# Reshaping a nanobody against a *Methylocystis bryophila* protein

The target was a protein listed as an aryl-sulfate sulfotransferase from *Methylocystis bryophila*, possibly just one domain of it. The binder was a 126-residue nanobody, numbered here sequentially along its chain rather than by an antibody scheme. All structures and binding outcomes described here were computed, not measured.

Target sequence: MEKNLDPGPPQKRSITIAGHKTSVSLEAAFWNVLRQLALDEGSSLAALVAKVDAGRGKANLSSALRVYALERTARAE

Starting binder: EVQLVESGGGLVQPGGSLRLSCAASGRTSSINAMAWFRQAPGQEREFVAGINLNVNLILYADSVRGRFTNSRDNSKNTLYLQMNSLRAEDTAVYYCAAASNVGIITMRRPEKMDYWGQGTLVTVSS

A model of the two together, with the target as the first chain:
Amino acid sequence: MEKNLDPGPPQKRSITIAGHKTSVSLEAAFWNVLRQLALDEGSSLAALVAKVDAGRGKANLSSALRVYALERTARAE
Amino acid sequence: EVQLVESGGGLVQPGGSLRLSCAASGRTSSINAMAWFRQAPGQEREFVAGINLNVNLILYADSVRGRFTNSRDNSKNTLYLQMNSLRAEDTAVYYCAAASNVGIITMRRPEKMDYWGQGTLVTVSS
Repeated sequence: MEKNLDPGPPQKRSITIAGHKTSVSLEAAFWNVLRQLALDEGSSLAALVAKVDAGRGKANLSSALRVYALERTARAE
Repeated sequence: EVQLVESGGGLVQPGGSLRLSCAASGRTSSINAMAWFRQAPGQEREFVAGINLNVNLILYADSVRGRFTNSRDNSKNTLYLQMNSLRAEDTAVYYCAAASNVGIITMRRPEKMDYWGQGTLVTVSS
């Protein structure tokens, strides 16, 4: 397998949302972008995850977070 | 602290090119973004291009996308702005700026920058 296609293993984090622990697994690159986006919003990473969770509709939380990270990030040239 | 020194400004004809350099010195390990802003007479400073160092993303204002290229030499703590296809409306003082605690969106806001250079004038003559 080519190393260029290896995103690294998903990293699991336990996030408390409205008193409930939720386990979320995302690759490091997505966690890194989400931390920057939380900083932009003046919120904690947990608060950002909770906001995305509340608005995800039928999507699972990891998918919603990946899409959120993609849509909020300007593409580098 | 951090000091930023711009160079490379000058007079150029429309359609021409210039390359700006911003040399950073001092306690540069604490900065997480570097950016170019510009200010024309009577206007506020506006974001031109920048890089978020935590996620290695290069960002451009829509007005310069496709014409300007931002790049960085990590070994020399130097940010470059290659400006091609210059237009009269690009005439401005160009400032290098840096910050230690900004995200992807807030790095575009001049009031969130911690350090500023003194500026280099770019004039595109008609």

The site lay on the target's helical stretches from N32 to D40 and around T73, beside the end of its chain. In the starting design, the binder's CDR2 loop met target N32, V33, Q36 and T73, while CDR3 residues G103 to T106 directed backbone hydrogen bonds at target D40. Each step applied a set of changes to the binder that was then the running best.

## Step 1: V102G/I105R

In CDR3, V102 grazed target Q36 and L39, while I105 packed against target D40 and hydrogen-bonded to it through the backbone. If V102G/I105R were made, the prediction ran, binding would probably be compromised. No reliable pose emerged. Arginine might have suited the acidic D40, but target R72 and R75 lay nearby and may have repelled it.

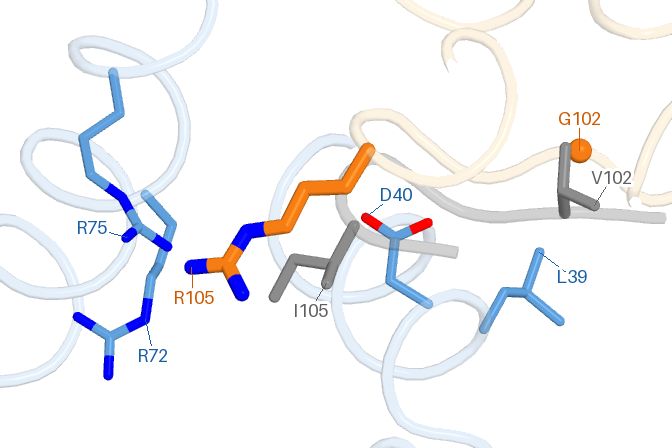
I105R and V102G near target L39, D40, R72 and R75, with old side chains gray, new ones orange and target residues blue. In every panel, a dashed line is a polar contact in that particular model; the description keeps to bonds found in a majority of the models.

## Step 2: L57E/I104R

L57 in CDR2 rested on target T73, and I104 in CDR3 packed against target Q36 and T73, its backbone bonded to D40. For L57E/I104R, predicted binding was lower. The variant could not be placed with confidence. Both changes put charge where a nonpolar side chain had covered the target, and burying charge is usually costly.

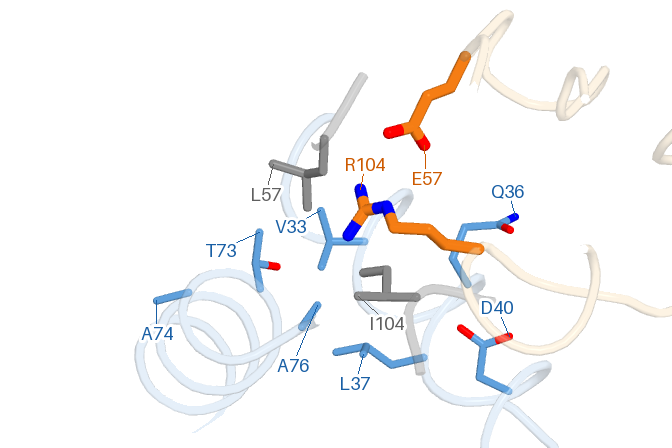
I104R and L57E with target V33, Q36, L37, D40 and T73.

## Step 3: N52K/G103R

N52 in CDR2 brushed target Q36, and the backbone of G103 bonded to target D40. The N52K/G103R variant was predicted to engage the target less strongly than the running best did. Its pose was uncertain. Glycine permits tight turns and close approach, either of which arginine may have prevented, though the lysine could also have contributed.

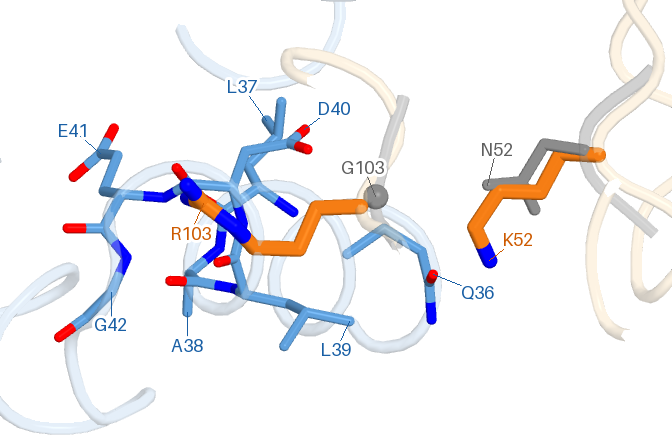
G103R and N52K, laid onto the earlier design's pose, near target Q36, L39 and D40.

## Step 4: T106H/R108G

In CDR3, T106 packed on target D40 and bonded to it through both backbone and hydroxyl, whereas R108 had no lasting contact. When it came to T106H/R108G, computed binding stayed about where it was, and the changes were not kept. With no trustworthy pose, this was weak evidence that histidine could replace the threonine.

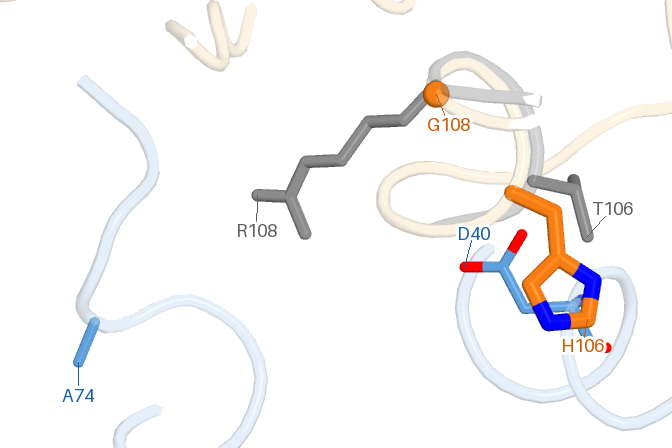
T106H and R108G with target D40 and A74.

## Step 5: N101Y/G103H

N101 in CDR3 only skimmed target L39, while G103 supplied a backbone bond to target D40. Swapping in N101Y/G103H left a weaker predicted binder. No dependable pose was found. Two rings added beside the target helix may have crowded the loop away from D40.

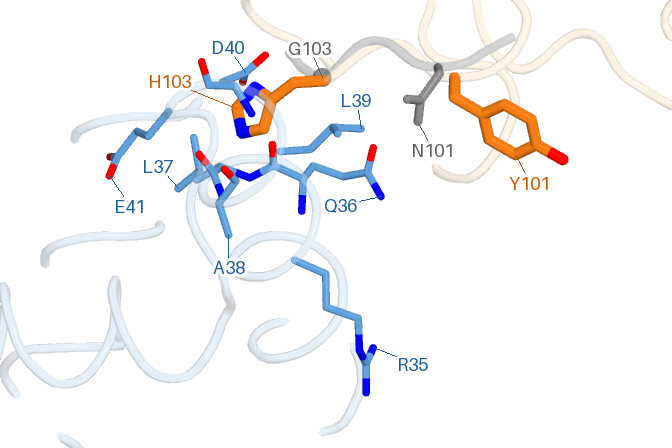
G103H and N101Y, laid onto the earlier design's pose, near target Q36, L39 and D40.

## Step 6: N52L/V102M

Binder N52 lay at the edge of target Q36, and V102 lightly touched target Q36 and L39. Once N52L/V102M was introduced, the binder was expected to bind more loosely. Its placement was unresolved. Such faint original contacts did not explain the loss, although leucine gave up an amide that could have paired with Q36.

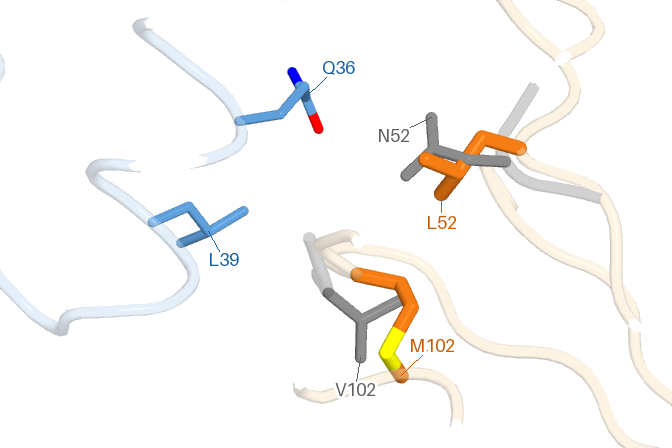
V102M and N52L, laid onto the earlier design's pose, beside target Q36 and L39.

## Step 7: L59V/I104Q/I105T

L59 in CDR2 had no steady partner, while I104 covered target Q36 and T73 and I105 lay against target D40. With L59V/I104Q/I105T, modelled binding was impaired. There was no convincing pose. Glutamine and threonine retained the backbone groups that bonded to D40, so reduced nonpolar packing was a plausible cause.

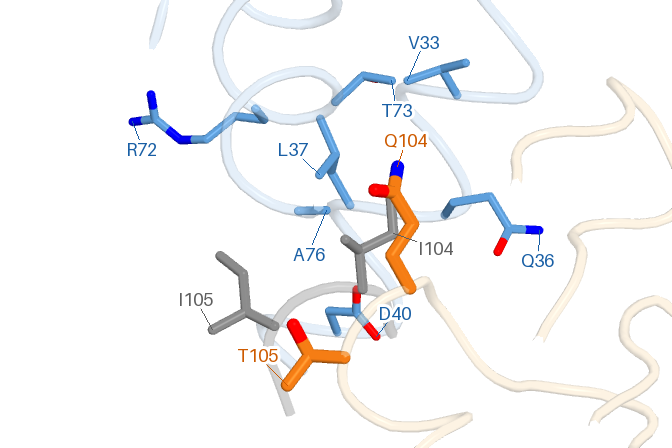
I104Q and I105T with target Q36, L37, D40, R72 and T73.

## Step 8: V102P/I104P/I105Y

Binder V102 grazed the target helix, and I104 and I105 both packed on the target and made backbone bonds to its D40. For V102P/I104P/I105Y, computed binding fell. No pose could be trusted. Proline restricts the backbone and lacks an amide hydrogen, so the prolines may have disrupted the grip on D40. The tyrosine could not be judged separately.

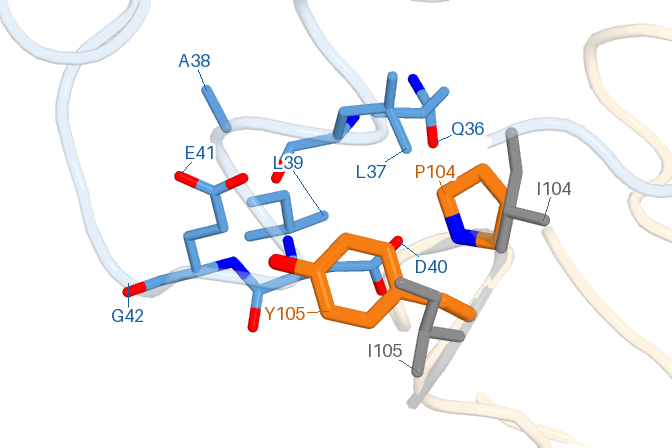
I105Y and I104P, laid onto the earlier design's pose, near target Q36, L37 and D40.

## Step 9: N52Q/L57V/I104G

Binder N52 barely reached target Q36, L57 packed on target T73, and I104 touched both. The N52Q/L57V/I104G variant was modelled as engaging the target less strongly than the running best. It found no settled position. Shortening L57 and removing the I104 side chain probably stripped away much of the packing around T73.

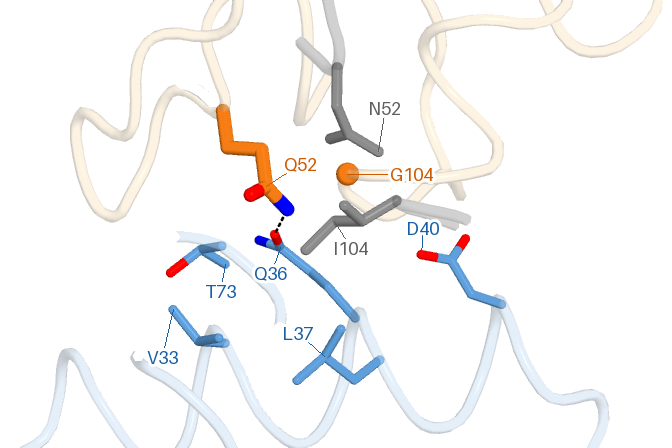
I104G and N52Q with target V33, Q36, L37, D40 and T73.

## Step 10: L57Y/R108E

Binder L57 lay against target T73, and R108 made no regular contact. With L57Y/R108E, predicted binding remained about level, and the running best was retained. Y57 still packed on T73 and added a hydrogen bond to its backbone, while E108 found no partner. Binder N52 also bonded to target Q36, and both N52 and V55 packed against it. Position 57 evidently had room for a ring, but these extra contacts brought no clear gain.

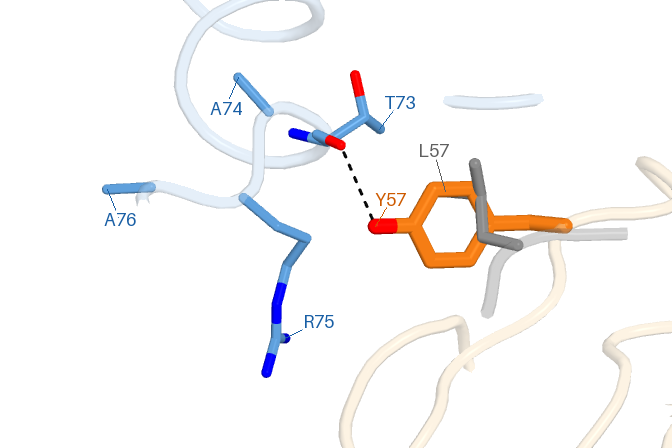
L57Y beside target T73, A74, R75 and A76.

## Step 11: V55T/I105V/R108Y

V55 in CDR2 packed on target N32 and V33, I105 lay on target D40, and R108 had no stable contact. Substituting V55T/I105V/R108Y gave a binder predicted to be weaker. Its pose remained doubtful. Threonine resembles valine in shape but would set a hydroxyl near the nonpolar V33, and valine at 105 offered less surface. Either might have mattered.

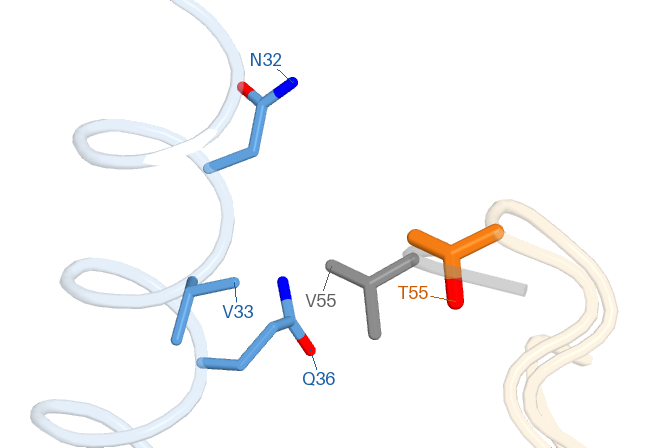
V55T, laid onto the earlier design's pose, near target N32, V33 and Q36.

## Step 12: L59R/T106R

Binder L59 had no persistent contact, whereas T106 was hydrogen-bonded and packed to target D40. Once L59R/T106R was in place, the binder was predicted to bind much as before, and it was set aside. No reliable pose supported a salt bridge between R106 and D40, so the role of T106 stayed uncertain.

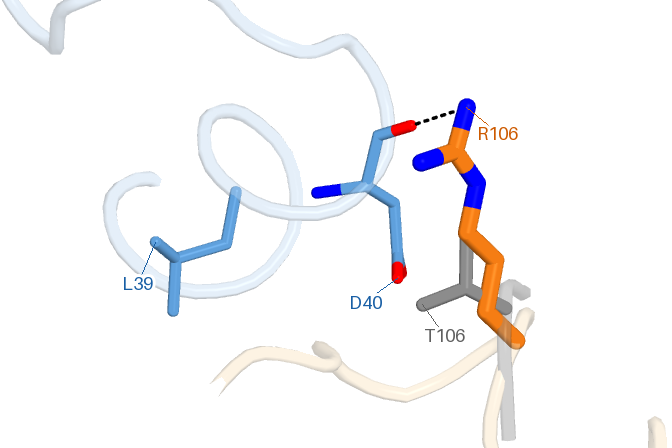
T106R near target L39 and D40.

## Step 13: I58L/I105Y

I58 in CDR2 had no steady contact, and I105 touched only target D40. If I58L/I105Y were made, the prediction indicated, binding would be greatly improved. This variant became the running best.

Y105 kept the packing and backbone bond at D40, and also lay against target R72 and hydrogen-bonded to its backbone. L58 formed a backbone-to-backbone bond with target E77. Binder N32, in CDR1, and N52 gained hydrogen bonds to target Q36, while G103 lost its bond to D40. A long ring with a polar tip seemed well suited to spanning D40 and R72, although the two changes were not tested apart. Its presence in step 8 suggested that tyrosine helped only if the neighbouring loop was intact.

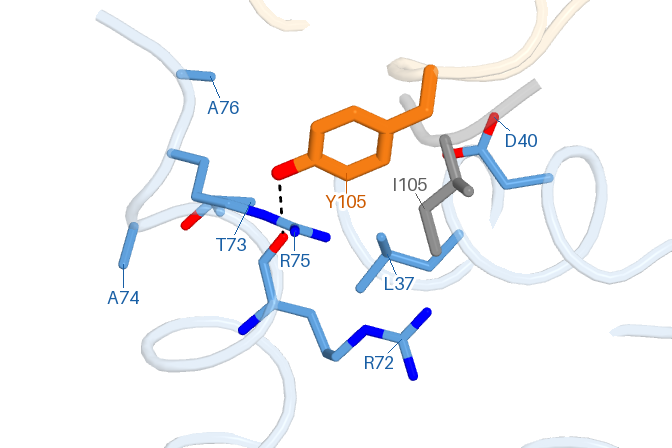
I105Y with target L37, D40, R72, T73 and R75.

## Step 14: L59A/G103L/I104R

In the running best, L59 packed on target A76, G103 skimmed target Q36, L39 and D40, and I104 packed on target Q36 and L37 while its backbone bonded to D40. For L59A/G103L/I104R, computed binding was far lower. No credible pose remained. The likely costs were lost packing at 59, crowding at 103 and a charge against the nonpolar L37.

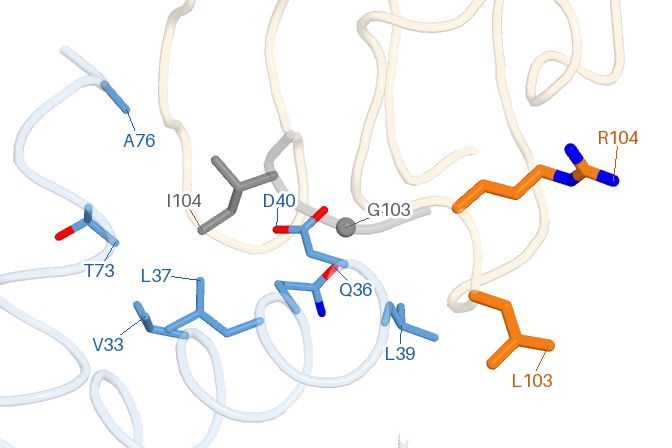
I104R and G103L, laid onto the earlier design's pose, near target Q36, L37, L39 and D40.

## Step 15: V55M/N56Y/L57R

In CDR2, V55 packed on target N32, V33 and Q36, N56 brushed target E77, and L57 covered target T73 and A76. The V55M/N56Y/L57R variant was predicted to engage the target much less strongly than the running best did.

M55 kept V33 and Q36 but lost target N32, Y56 had no steady contact, and R57 traded its packing for a bond to the T73 backbone. Binder N54 gained a backbone bond to target N32, but the bonds from binder N32 to Q36 and from L58 to E77 disappeared. The bulkier side chains had probably unseated CDR2.

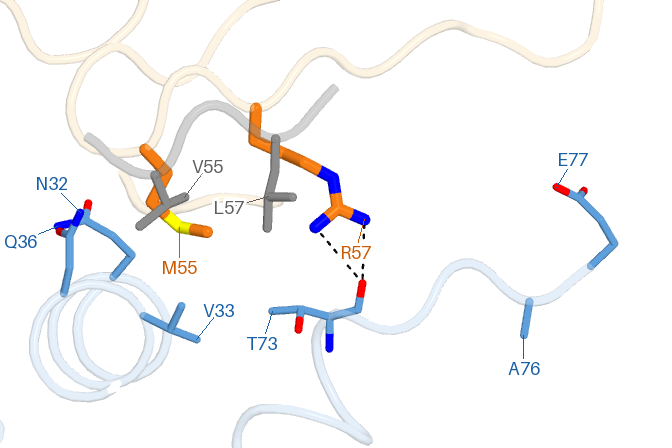
V55M and L57R with target N32, V33, Q36, T73, A76 and E77.

## Step 16: N32S/G103A

Binder N32 hydrogen-bonded to target Q36, and G103 lay close to target Q36, L39 and D40. When it came to N32S/G103A, modelled binding got far worse. The variant had no dependable pose. Serine may have been too short to reach Q36, and even a methyl group at 103 may have strained the loop, consistent with the losses that accompanied larger residues there.

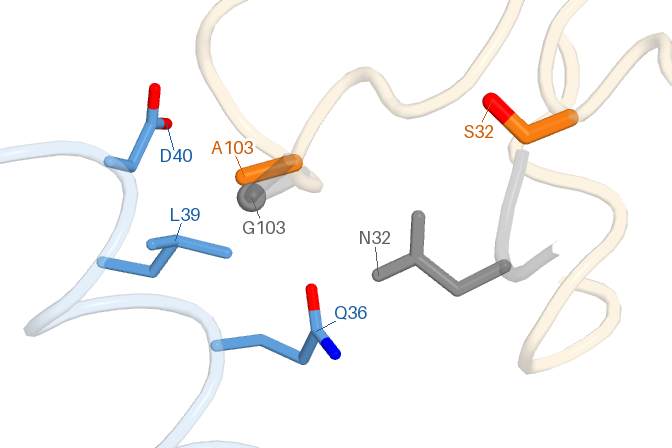
G103A and N32S near target Q36, L39 and D40.

## Step 17: N56E/L58I/Y105W

Binder N56 grazed target E77, the L58 backbone bonded to that same residue, and Y105 spanned target D40 and R72. Swapping in N56E/L58I/Y105W produced a stronger predicted binder, which became the running best.

W105 preserved the tyrosine's contacts, including the bond to the R72 backbone, and extended its packing to target R75. E56 still only grazed E77. The restored I58 kept the backbone bond, showing that this did not require leucine. The broader indole, able to lie against arginine side chains and donate a hydrogen bond, was the likeliest source of the gain, though it was not isolated. One possible drawback was that binder framework residue R65 now approached the similarly charged R75.

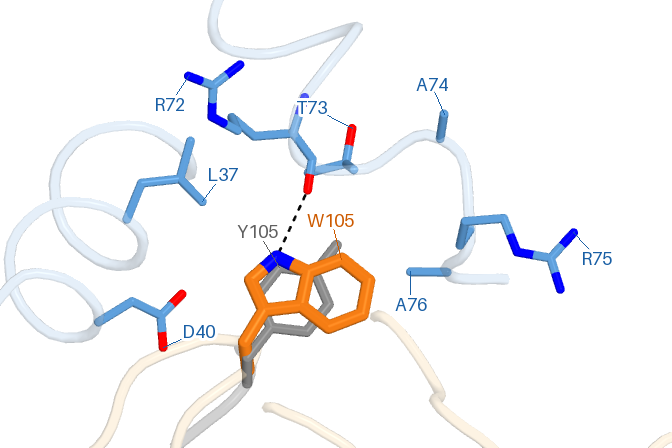
Y105W with target L37, D40, R72, T73 and R75.

## Step 18: N32T/V55I/L57P

Binder N32 bonded to target Q36, V55 packed on target N32, V33 and Q36, and L57 lay on target T73 and A76. Once N32T/V55I/L57P was introduced, the binder was expected to bind far more loosely.

The pose shifted. T32 made no lasting contact, I55 moved from target V33 toward R35, and P57 only brushed Q36. Binder N52 and N54 lost their hydrogen bonds to Q36. G103 regained its bond to D40 and W105 picked up target T73, but these apparently could not offset the disruption around CDR2.

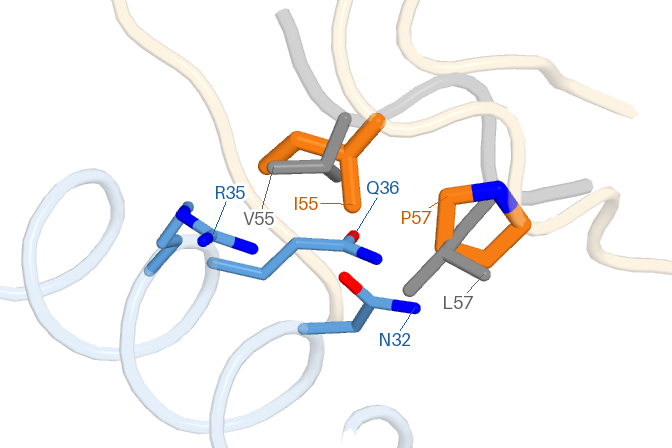
V55I and L57P, with the old binder laid onto the new pose, near target N32, R35 and Q36.

## The resulting design

The best design came from step 17 and differed from the start only by N56E/I105W. Its predicted binding was far better than that of the starting binder, with moderate confidence in the modelled interface.

Final binder: EVQLVESGGGLVQPGGSLRLSCAASGRTSSINAMAWFRQAPGQEREFVAGINLNVELILYADSVRGRFTNSRDNSKNTLYLQMNSLRAEDTAVYYCAAASNVGIWTMRRPEKMDYWGQGTLVTVSS

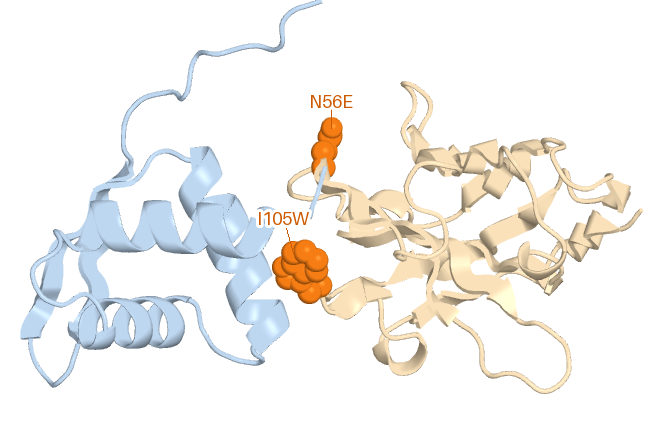
The whole final complex, with the target pale blue, the binder pale orange and side chains that differ from the start as orange spheres.

## What the target wanted from a binder

The predictions favored a CDR3 that gripped target D40 through the backbone of residues 104 to 106. That arrangement went with glycine at 103, nonpolar isoleucine at 104 against target Q36 and L37, and a large aromatic hydrogen-bond donor at 105. Tryptophan, reaching target R72 and R75, appeared in the best design. T106 added a hydroxyl bond to D40, though the evidence that it was needed was inconclusive.

Target Q36 was the other focus, met by the amides of binder N32, N52 and N54. Compact V55 covered target V33, while L57 and L59 supplied nonpolar packing at target T73 and A76. Target E77 met the backbone of binder residue 58, packed against Y60 and formed a salt bridge with R65.

The predictions disfavored any side chain tried at 103, proline in the contact loops, charge at 57 or 104, and replacement of V55 or the asparagines at 32 and 52. Adding arginine near D40 never improved predicted binding. Because every step combined changes, these preferences were inferences from recurring patterns rather than verdicts on single residues.